# A two-helix minibinder against a DUF2384 protein

The starting design is a 65-residue minibinder that lays two helices against a DUF2384 domain-containing protein from Alphaproteobacteria.

Target: MFRAVVRLFALWELTDEQASLLVDLPLRTFRRWKAGDLGRIDRDGKARLSNLMGIHKALRVIFSEPARGYRWIKAPNEAFGGRSALEIMLGGELTDLMRVRRYLDAERGSW

Starting design: ESASERERREAREVFREFDRELEQWERDFRRRYPDDSEETRRRYYEAFDRMYDEFMERAERRERQ

In silico complex, binder last:
Amino acid sequence: MFRAVVRLFALWELTDEQASLLVDLPLRTFRRWKAGDLGRIDRDGKARLSNLMGIHKALRVIFSEPARGYRWIKAPNEAFGGRSALEIMLGGELTDLMRVRRYLDAERGSW
Amino acid sequence: ESASERERREAREVFREFDRELEQWERDFRRRYPDDSEETRRRYYEAFDRMYDEFMERAERRERQ
């Protein structure tokens, strides 16, 4: 799971600083885990990883072309008051990830 | 090639493989369930969710080898 999410961050072209915020790890810890020295993932970390994978799953259902989903995550969005979904998620709380996940699940349900 | 560029290239390779597998999986799913009912859409998402997780687990295991 952690490795799959790291690959997703690479496709989203996130910095390590941004990635570490989304998974709530100190930057040094995130870099160590990415290099293969994976520590124990607690309940909050598992929930964050699950929401991030769920966001990607929803994007792949909504956008037939994967690149459109990657652009969507970074683009200004009226649903988020002009901020991007990425800007919302960088708030650093699990509930920020859940907000984006819930929005996308609602969008998928209208198809 | 920097470390970031290598990471992106490797991620793209994994996701290109996923895209090929998804394309085949979708063709098989549509052949088995050709209707557009609400039940079939729900079944699609549930099966997609499992296929996605299984693919990502296989990809992770290969890297550990």

On binder helix 1, Ala11, Val14 and Phe15 gather around the target's Arg7, while Glu7 and Asp19 form salt bridges with the target's Lys34 and Arg60. On helix 2, Tyr45, Phe48 and Tyr52 cover a surface formed by the target's Met53, His56, Lys57, Val61 and Arg108.

All structures and outcomes here reflect a prediction model's view of the interface, not laboratory measurements. Each variant is built from and compared with the current lead, initially the starting design. Changes are always in the binder, and target residues are identified as such.

## The middle of the interface and its edges

Problem. Phe18, resting against the target's Arg60, and Asp53, salt-bridged to the target's Lys57, both become Tyr. What happens?

Solution. The variant is predicted to bind much more weakly. The binder shifts, neither tyrosine finds a steady partner, and Tyr52 loses its hydrogen bond to the target's His56. Removing the charge pair may contribute.

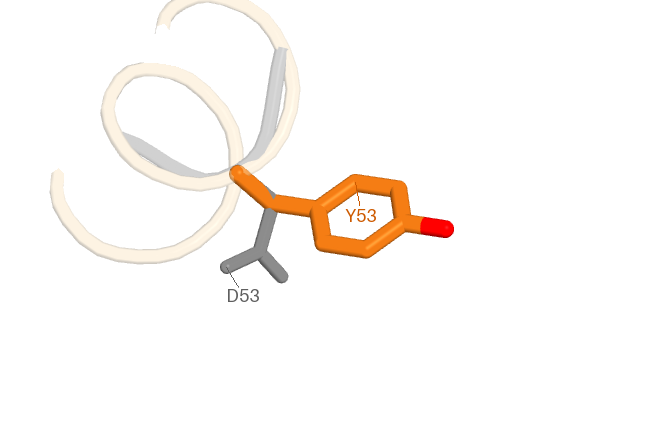
Asp53 to Tyr, with the old binder laid onto the new pose, the old side chain gray and the new orange; target residues, blue in close-ups, are too distant to be drawn here. Dashes in these pictures mark polar contacts in a single prediction; the text goes by what most predictions agree on, which may be fewer bonds.

Problem. Glu7 pairs with the target's Lys34. Tyr52 lies against the target's Met53, His56 and Lys57, hydrogen-bonding to the histidine. What if both become Arg?

Solution. The modelled interface deteriorates sharply, and the binder cannot be placed reliably. Both changes bring positive charge toward target lysines, so repulsion is a plausible cause.

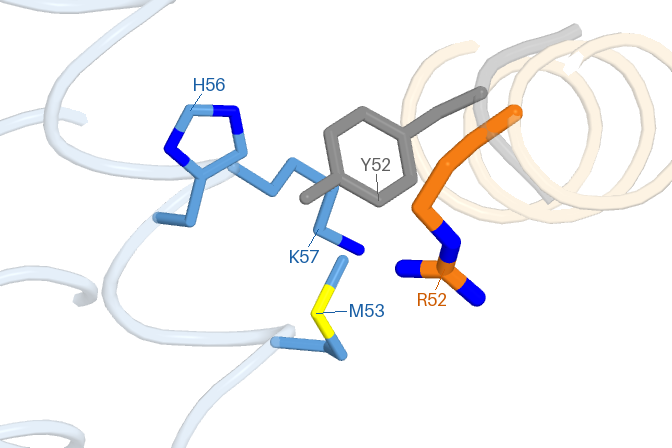
Tyr52 to Arg, with the target's Met53, His56 and Lys57.

Problem. Tyr45 touches the target's Val61 and Arg108, and Met56 touches the target's Ala4. How do Tyr45 to His and Met56 to Phe fare?

Solution. This variant is predicted to bind much more tightly and becomes the current lead. His45 hydrogen-bonds to both the backbone and side chain of the target's Arg108, while Phe56 settles against the target's Met53. A compact polar ring seems to suit the arginine, and a nonpolar ring the methionine, though neither change is tested alone.

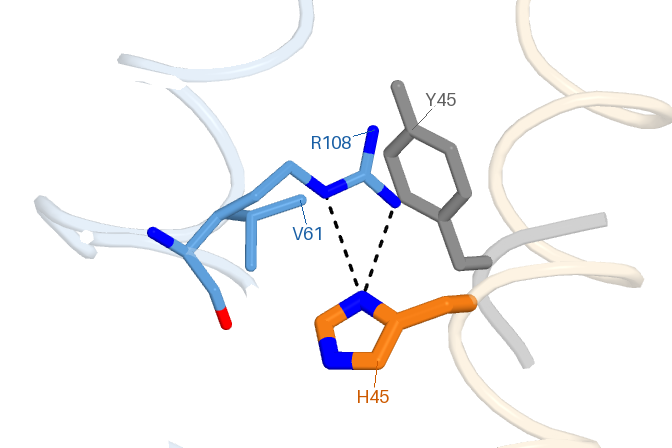
Tyr45 to His, with the target's Val61 and Arg108.

Problem. In the current lead, Arg12 touches the target's Leu11, Phe18 grazes its Arg60, and Asp49 meets its Lys57 and salt-bridges to its Arg108. What follows from Arg12 to Glu, Phe18 to Ile and Asp49 to Thr?

Solution. The changes are predicted to impair binding severely. In a shifted pose, Glu12 reaches the target's Arg60, Pro66 and Tyr70, Thr49 meets its Met1 and Ser50, and Ile18 has no steady partner. Both Asp49 and His45 lose their bonds to the target's Arg108, which the new contacts apparently cannot replace.

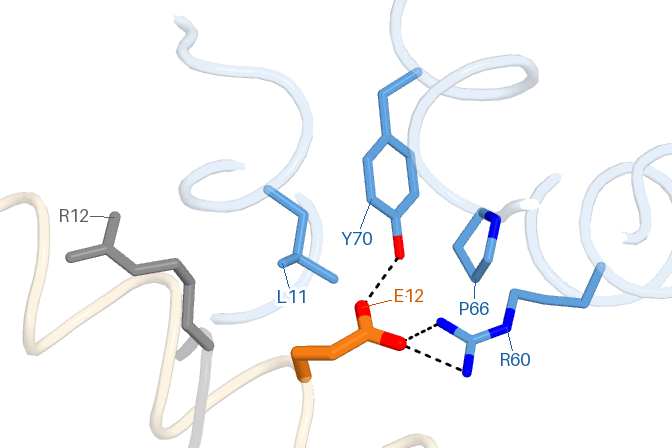
Arg12 to Glu, with the target's Leu11, Arg60, Pro66 and Tyr70.

## Around the target's N-terminal helix

Problem. Arg8 lies against the target's Ala10 and Glu13, while Arg64 has no steady partner. What do Arg8 to Val and Arg64 to Phe do?

Solution. The modelled interface deteriorates. Val8 only brushes the target's Ala10, Phe64 scarcely reaches its Arg3, and His45 loses its bond to the target's Arg108 backbone. Valine may be too short to replace arginine here.

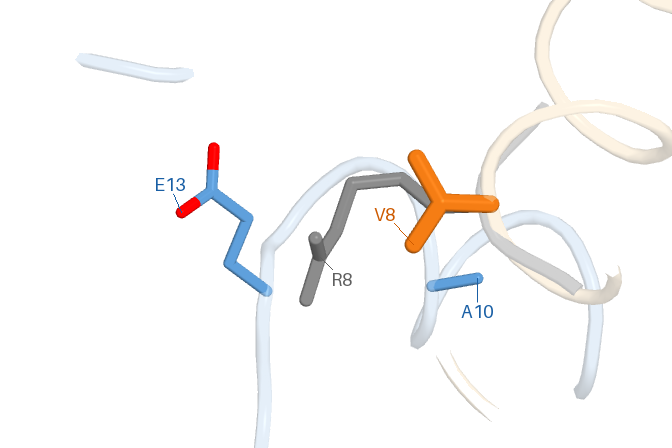
Arg8 to Val, with the target's Ala10 and Glu13.

Problem. Glu7 pairs with the target's Lys34, Phe48 covers its Lys57, Arg60 and Val61, and Phe56 meets its Met53. What comes of Glu7 to Tyr, Phe48 to Gly and Phe56 to Trp?

Solution. Much weaker binding is predicted. The binder moves, Tyr7 meets the target's Arg7 and Ala10, Trp56 meets its Ala4, and His45 loses its hydrogen bonds to the target's Arg108. Gly48 keeps only a faint contact with the target's Lys57. Glycine removes a broad packing surface and tends to destabilize helices, making it a likely contributor.

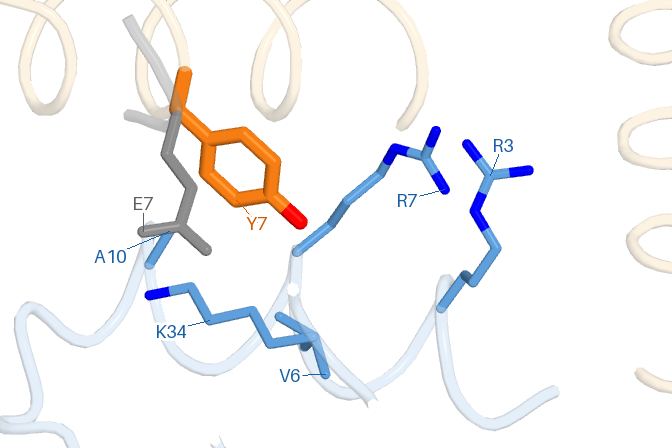
Glu7 to Tyr, with the target's Arg3, Val6, Arg7, Ala10 and Lys34.

Problem. With Glu7 paired to the target's Lys34 and Phe56 against its Met53, what is the effect of Glu7 to Ala and Phe56 to Met?

Solution. The variant is predicted to bind more weakly. Met56 still meets the target's Met53, but Ala7 only grazes its Ala10, and Phe15 loses the target's Leu8. The cost may come from the missing salt bridge, the missing ring, or both.

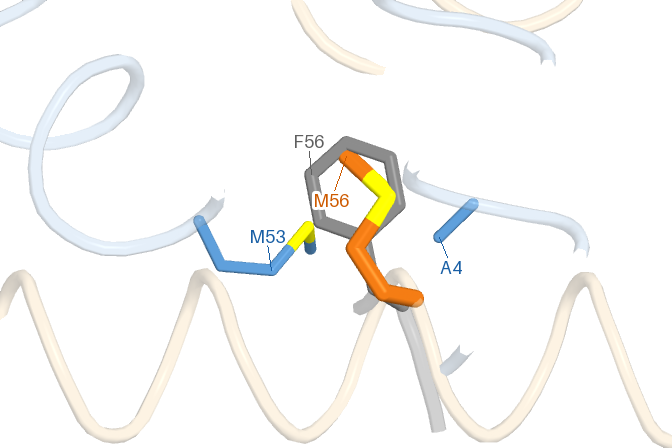
Phe56 to Met, with the target's Ala4 and Met53.

Problem. Arg12 touches the target's Leu11, and Glu60 hydrogen-bonds to the backbone of its Met1. How do Arg12 to Tyr and Glu60 to Ile compare?

Solution. The pair is predicted to impair binding. Tyr12 hardly reaches the target's Leu11. Ile60 rests against the target's Met1, but its side chain cannot hydrogen-bond, which may account for part of the loss.

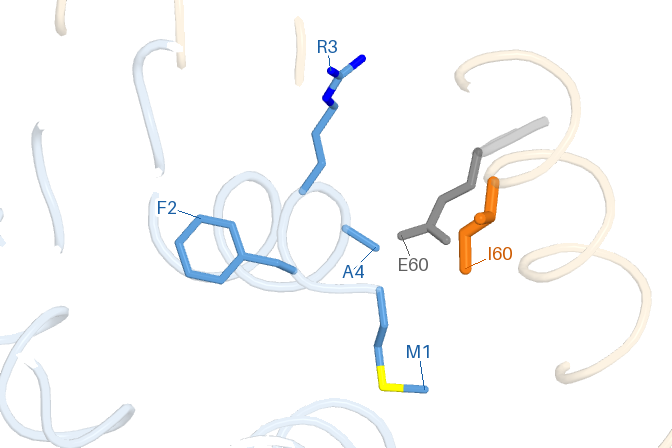
Glu60 to Ile, with the target's Met1, Phe2, Arg3 and Ala4.

Problem. Ala3 has no steady partner, Glu7 pairs with the target's Lys34, and Phe48 covers its Lys57, Arg60 and Val61. What about Ala3 to Leu, Glu7 to Ile and Phe48 to Tyr?

Solution. The modelled interface improves, and this variant becomes the current lead. Leu3 reaches the target's Lys34 and Ala35, Ile7 nestles among its Val6, Arg7 and Lys34, and Glu10 gains a salt bridge to its Arg7. Tyr48 hydrogen-bonds to the target's Lys57 backbone and touches its Val61 and Arg108. Lysine and arginine have long hydrocarbon stems, so nonpolar packing may make up for the lost Glu7 salt bridge. The changes share the credit.

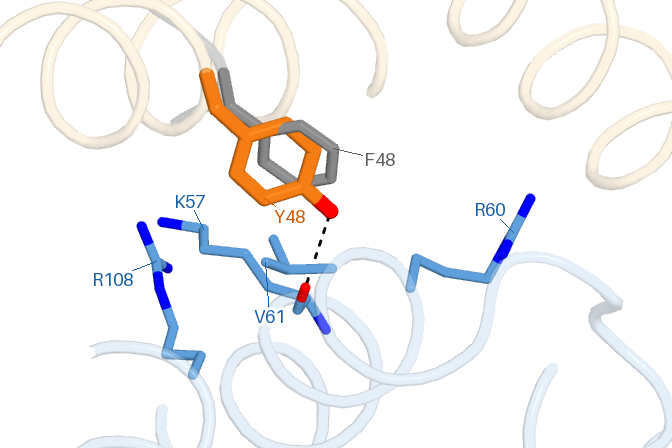
Phe48 to Tyr, with the target's Lys57, Arg60, Val61 and Arg108.

Problem. Ala11 sits against the target's Arg7 and Leu11, and Arg12 now just brushes that leucine. What happens with Ala11 to Glu and Arg12 to Tyr?

Solution. Predicted binding is far weaker. Tyr12 touches the target's Ala10 and Leu11 and bonds to the alanine's backbone, but Glu11 only skims the target's Arg7 and Ala10. The pose shifts, and Leu3 and Ile7 lose contacts. Position 11 may have room only for a small side chain.

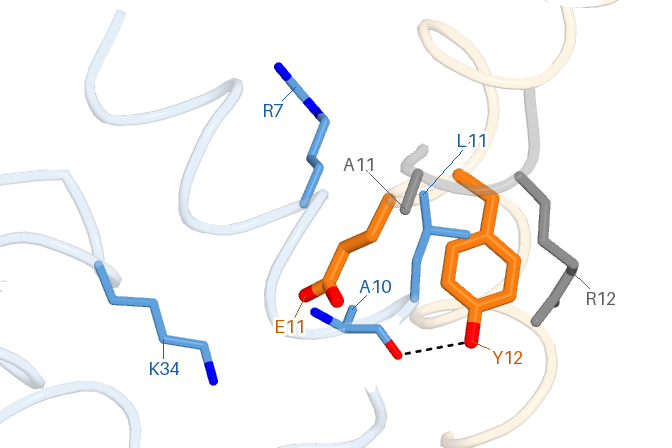
Ala11 to Glu and Arg12 to Tyr, with the target's Arg7, Ala10, Leu11 and Lys34.

## The aromatic contacts and their neighbors

Problem. His45 bonds to the target's Arg108, Tyr52 to its His56 and Met53 backbone, and Glu60 to its Met1 backbone. How do His45 to Gln, Tyr52 to Val and Glu60 to Ala fare?

Solution. The variant is predicted to bind more weakly. The binder repositions, with Gln45 bonding to the target's Ser50 and Arg101, Val52 touching its Met1 and Met53, and Ala60 making no steady contact. The displaced hydrogen bonds probably help hold helix 2 in place.

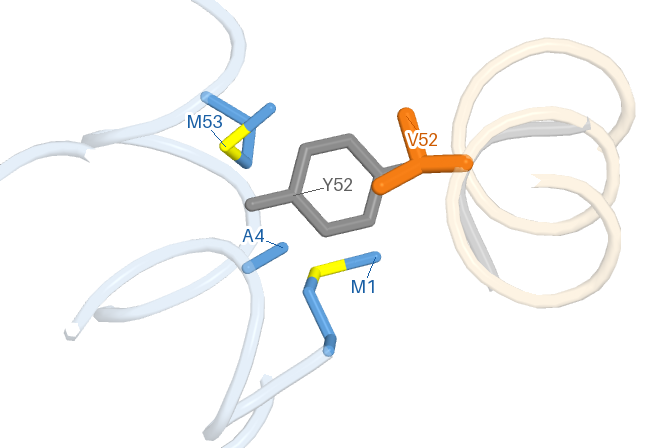
Tyr52 to Val, with the old binder laid onto the new pose, and the target's Met1, Ala4 and Met53.

Problem. Ile7 touches the target's Val6, Arg7 and Lys34, Phe15 spans its Arg7, Leu8, Leu11 and His56, and Glu60 bonds to its Met1. What do Ile7 to Met, Phe15 to Leu and Glu60 to Asp do?

Solution. The modelled interface deteriorates badly. Asp60 keeps the bond and adds a salt bridge to the target's Arg7, but Met7 retains only the target's Lys34, and Leu15 only its Leu11. Glu10 also loses its salt bridge. Shape seems to matter here as well as nonpolar character.

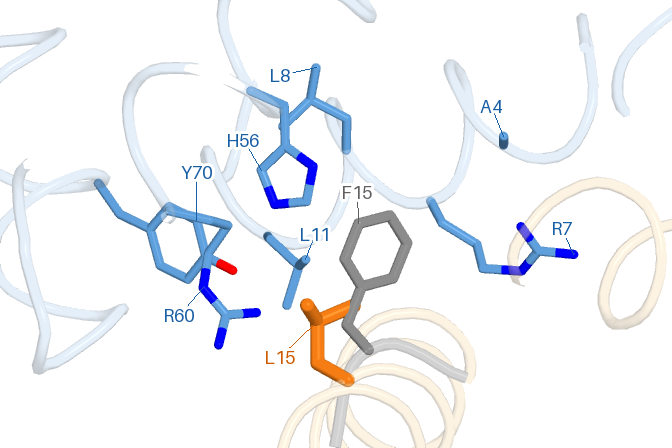
Phe15 to Leu, with target residues including Arg7, Leu8, Leu11 and His56.

Problem. Ile7 and Glu10 both meet the target's Arg7, and Tyr52 bonds to its Met53 and His56. What results from Ile7 to Asp, Glu10 to Tyr and Tyr52 to Trp?

Solution. These changes are predicted to impair binding greatly. Asp7 makes only glancing contacts, and Tyr10 touches the target's Arg7 without a salt bridge. Trp52 covers the target's His56, Lys57 and Arg60 but lacks the tyrosine's hydrogen bonds. Extra bulk apparently does not compensate for the lost bonds and packing.

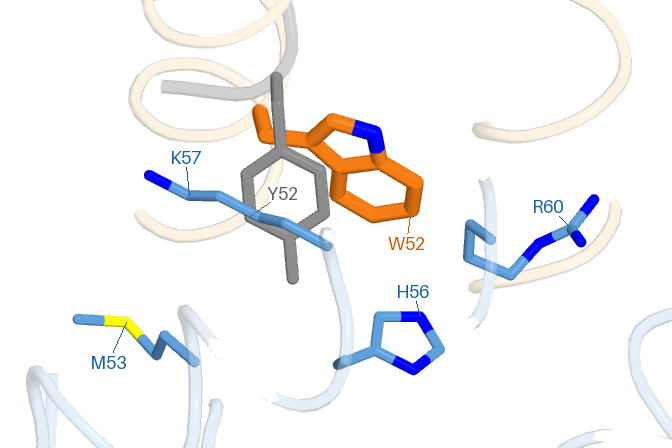
Tyr52 to Trp, with the target's Met53, His56, Lys57 and Arg60.

Problem. Tyr48 bonds to the target's Lys57 backbone, and Tyr52 to its Met53 backbone and His56. What if Tyr48 becomes Phe and Tyr52 becomes His?

Solution. The variant is predicted to bind far more weakly. Phe48 covers the target's Lys57, Arg60 and Val61, and His52 still bonds to its His56, but both backbone bonds disappear. This suggests that the tyrosine hydroxyls matter, together or individually.

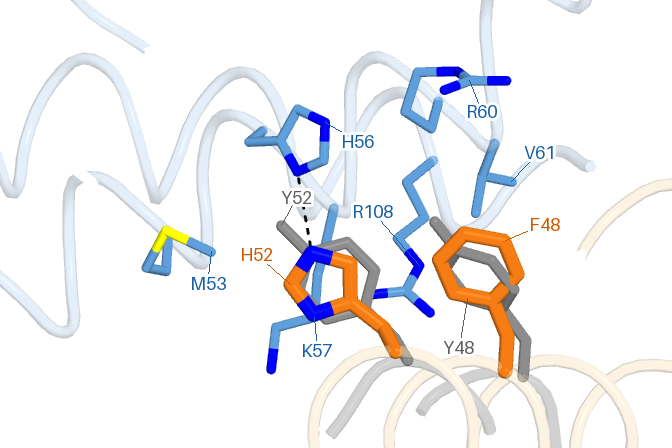
Tyr48 to Phe and Tyr52 to His, with the target's Met53, His56, Lys57, Arg60, Val61 and Arg108.

Problem. Leu3 touches the target's Lys34 and Ala35, Phe15 spans its Arg7, Leu8, Leu11 and His56, and Leu22 meets its Arg60. How do Leu3 to Glu, Phe15 to Tyr and Leu22 to Phe fare?

Solution. Predicted binding is essentially unchanged, and the current lead stays. Glu3 only brushes the leucine's former partners, Phe22 keeps the target's Arg60, and Tyr15 preserves the ring's contacts while bonding to the target's Ala4 backbone. Each change may be tolerated, or gains and losses may cancel.

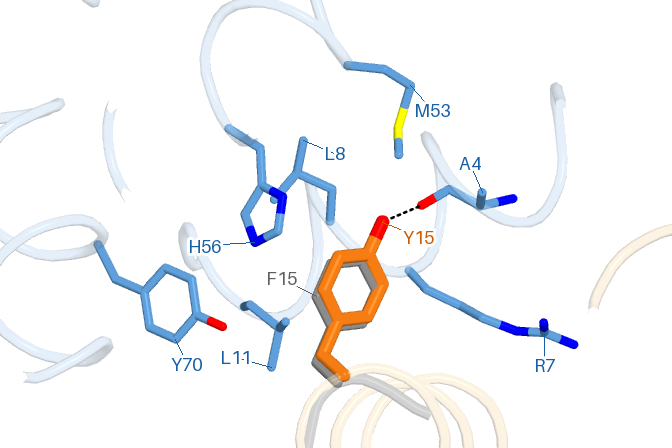
Phe15 to Tyr, with target residues including Ala4, Arg7, Leu8, Leu11 and His56.

Problem. Glu10 pairs with the target's Arg7, Leu22 meets its Arg60, and Tyr44 grazes its Val61. What follows from Glu10 to His, Leu22 to His and Tyr44 to Glu?

Solution. The modelled interface deteriorates drastically, leaving no dependable placement for the binder. Losing a salt bridge and nonpolar surface could contribute, but there are no reliable contacts to explain the result.

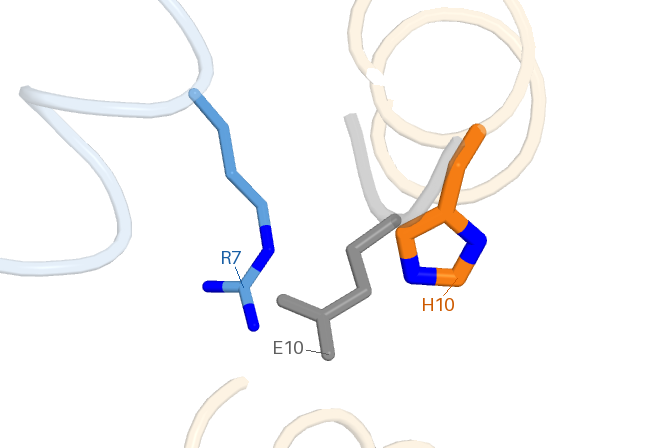
Glu10 to His, with the target's Arg7.

## The interface as a whole

The best design carries Tyr45 to His, Met56 to Phe, Ala3 to Leu, Glu7 to Ile and Phe48 to Tyr. It is predicted to bind much more tightly than the starting design, with a confidently modelled interface.

Final design: ESLSERIRREAREVFREFDRELEQWERDFRRRYPDDSEETRRRYHEAYDRMYDEFFERAERRERQ

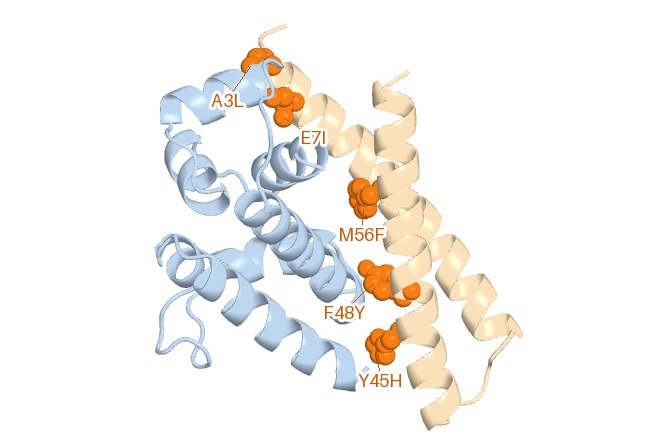
The final complex, with the target pale blue, the binder pale orange and side chains that differ from the start as orange spheres.

Every variant combines changes, so preferences at single positions are inferences. On helix 1, the predictions favor a branched nonpolar Ile7, a small Ala11 and an aromatic ring, Phe or Tyr, at position 15, all fitted around the target's Arg7. Positions 3 and 22 seem more permissive.

On helix 2, they favor rings that both pack and hydrogen-bond: His45 at the target's Arg108, Tyr48 at its Lys57, and Tyr52 at its Met53 and His56. Phe56 adds nonpolar contact with the target's Met53, and Glu60 bonds to its Met1 backbone.

Acidic side chains complement this positively charged surface, with Glu10 and Glu63 meeting the target's Arg7, Asp19 its Arg60, Asp49 its Arg108 and Asp53 its Lys57. The predictions argue against removing these charge pairs without compensating packing, placing arginines beside the target's lysines, crowding position 11, shrinking the rings at 15 and 48, or replacing Tyr52.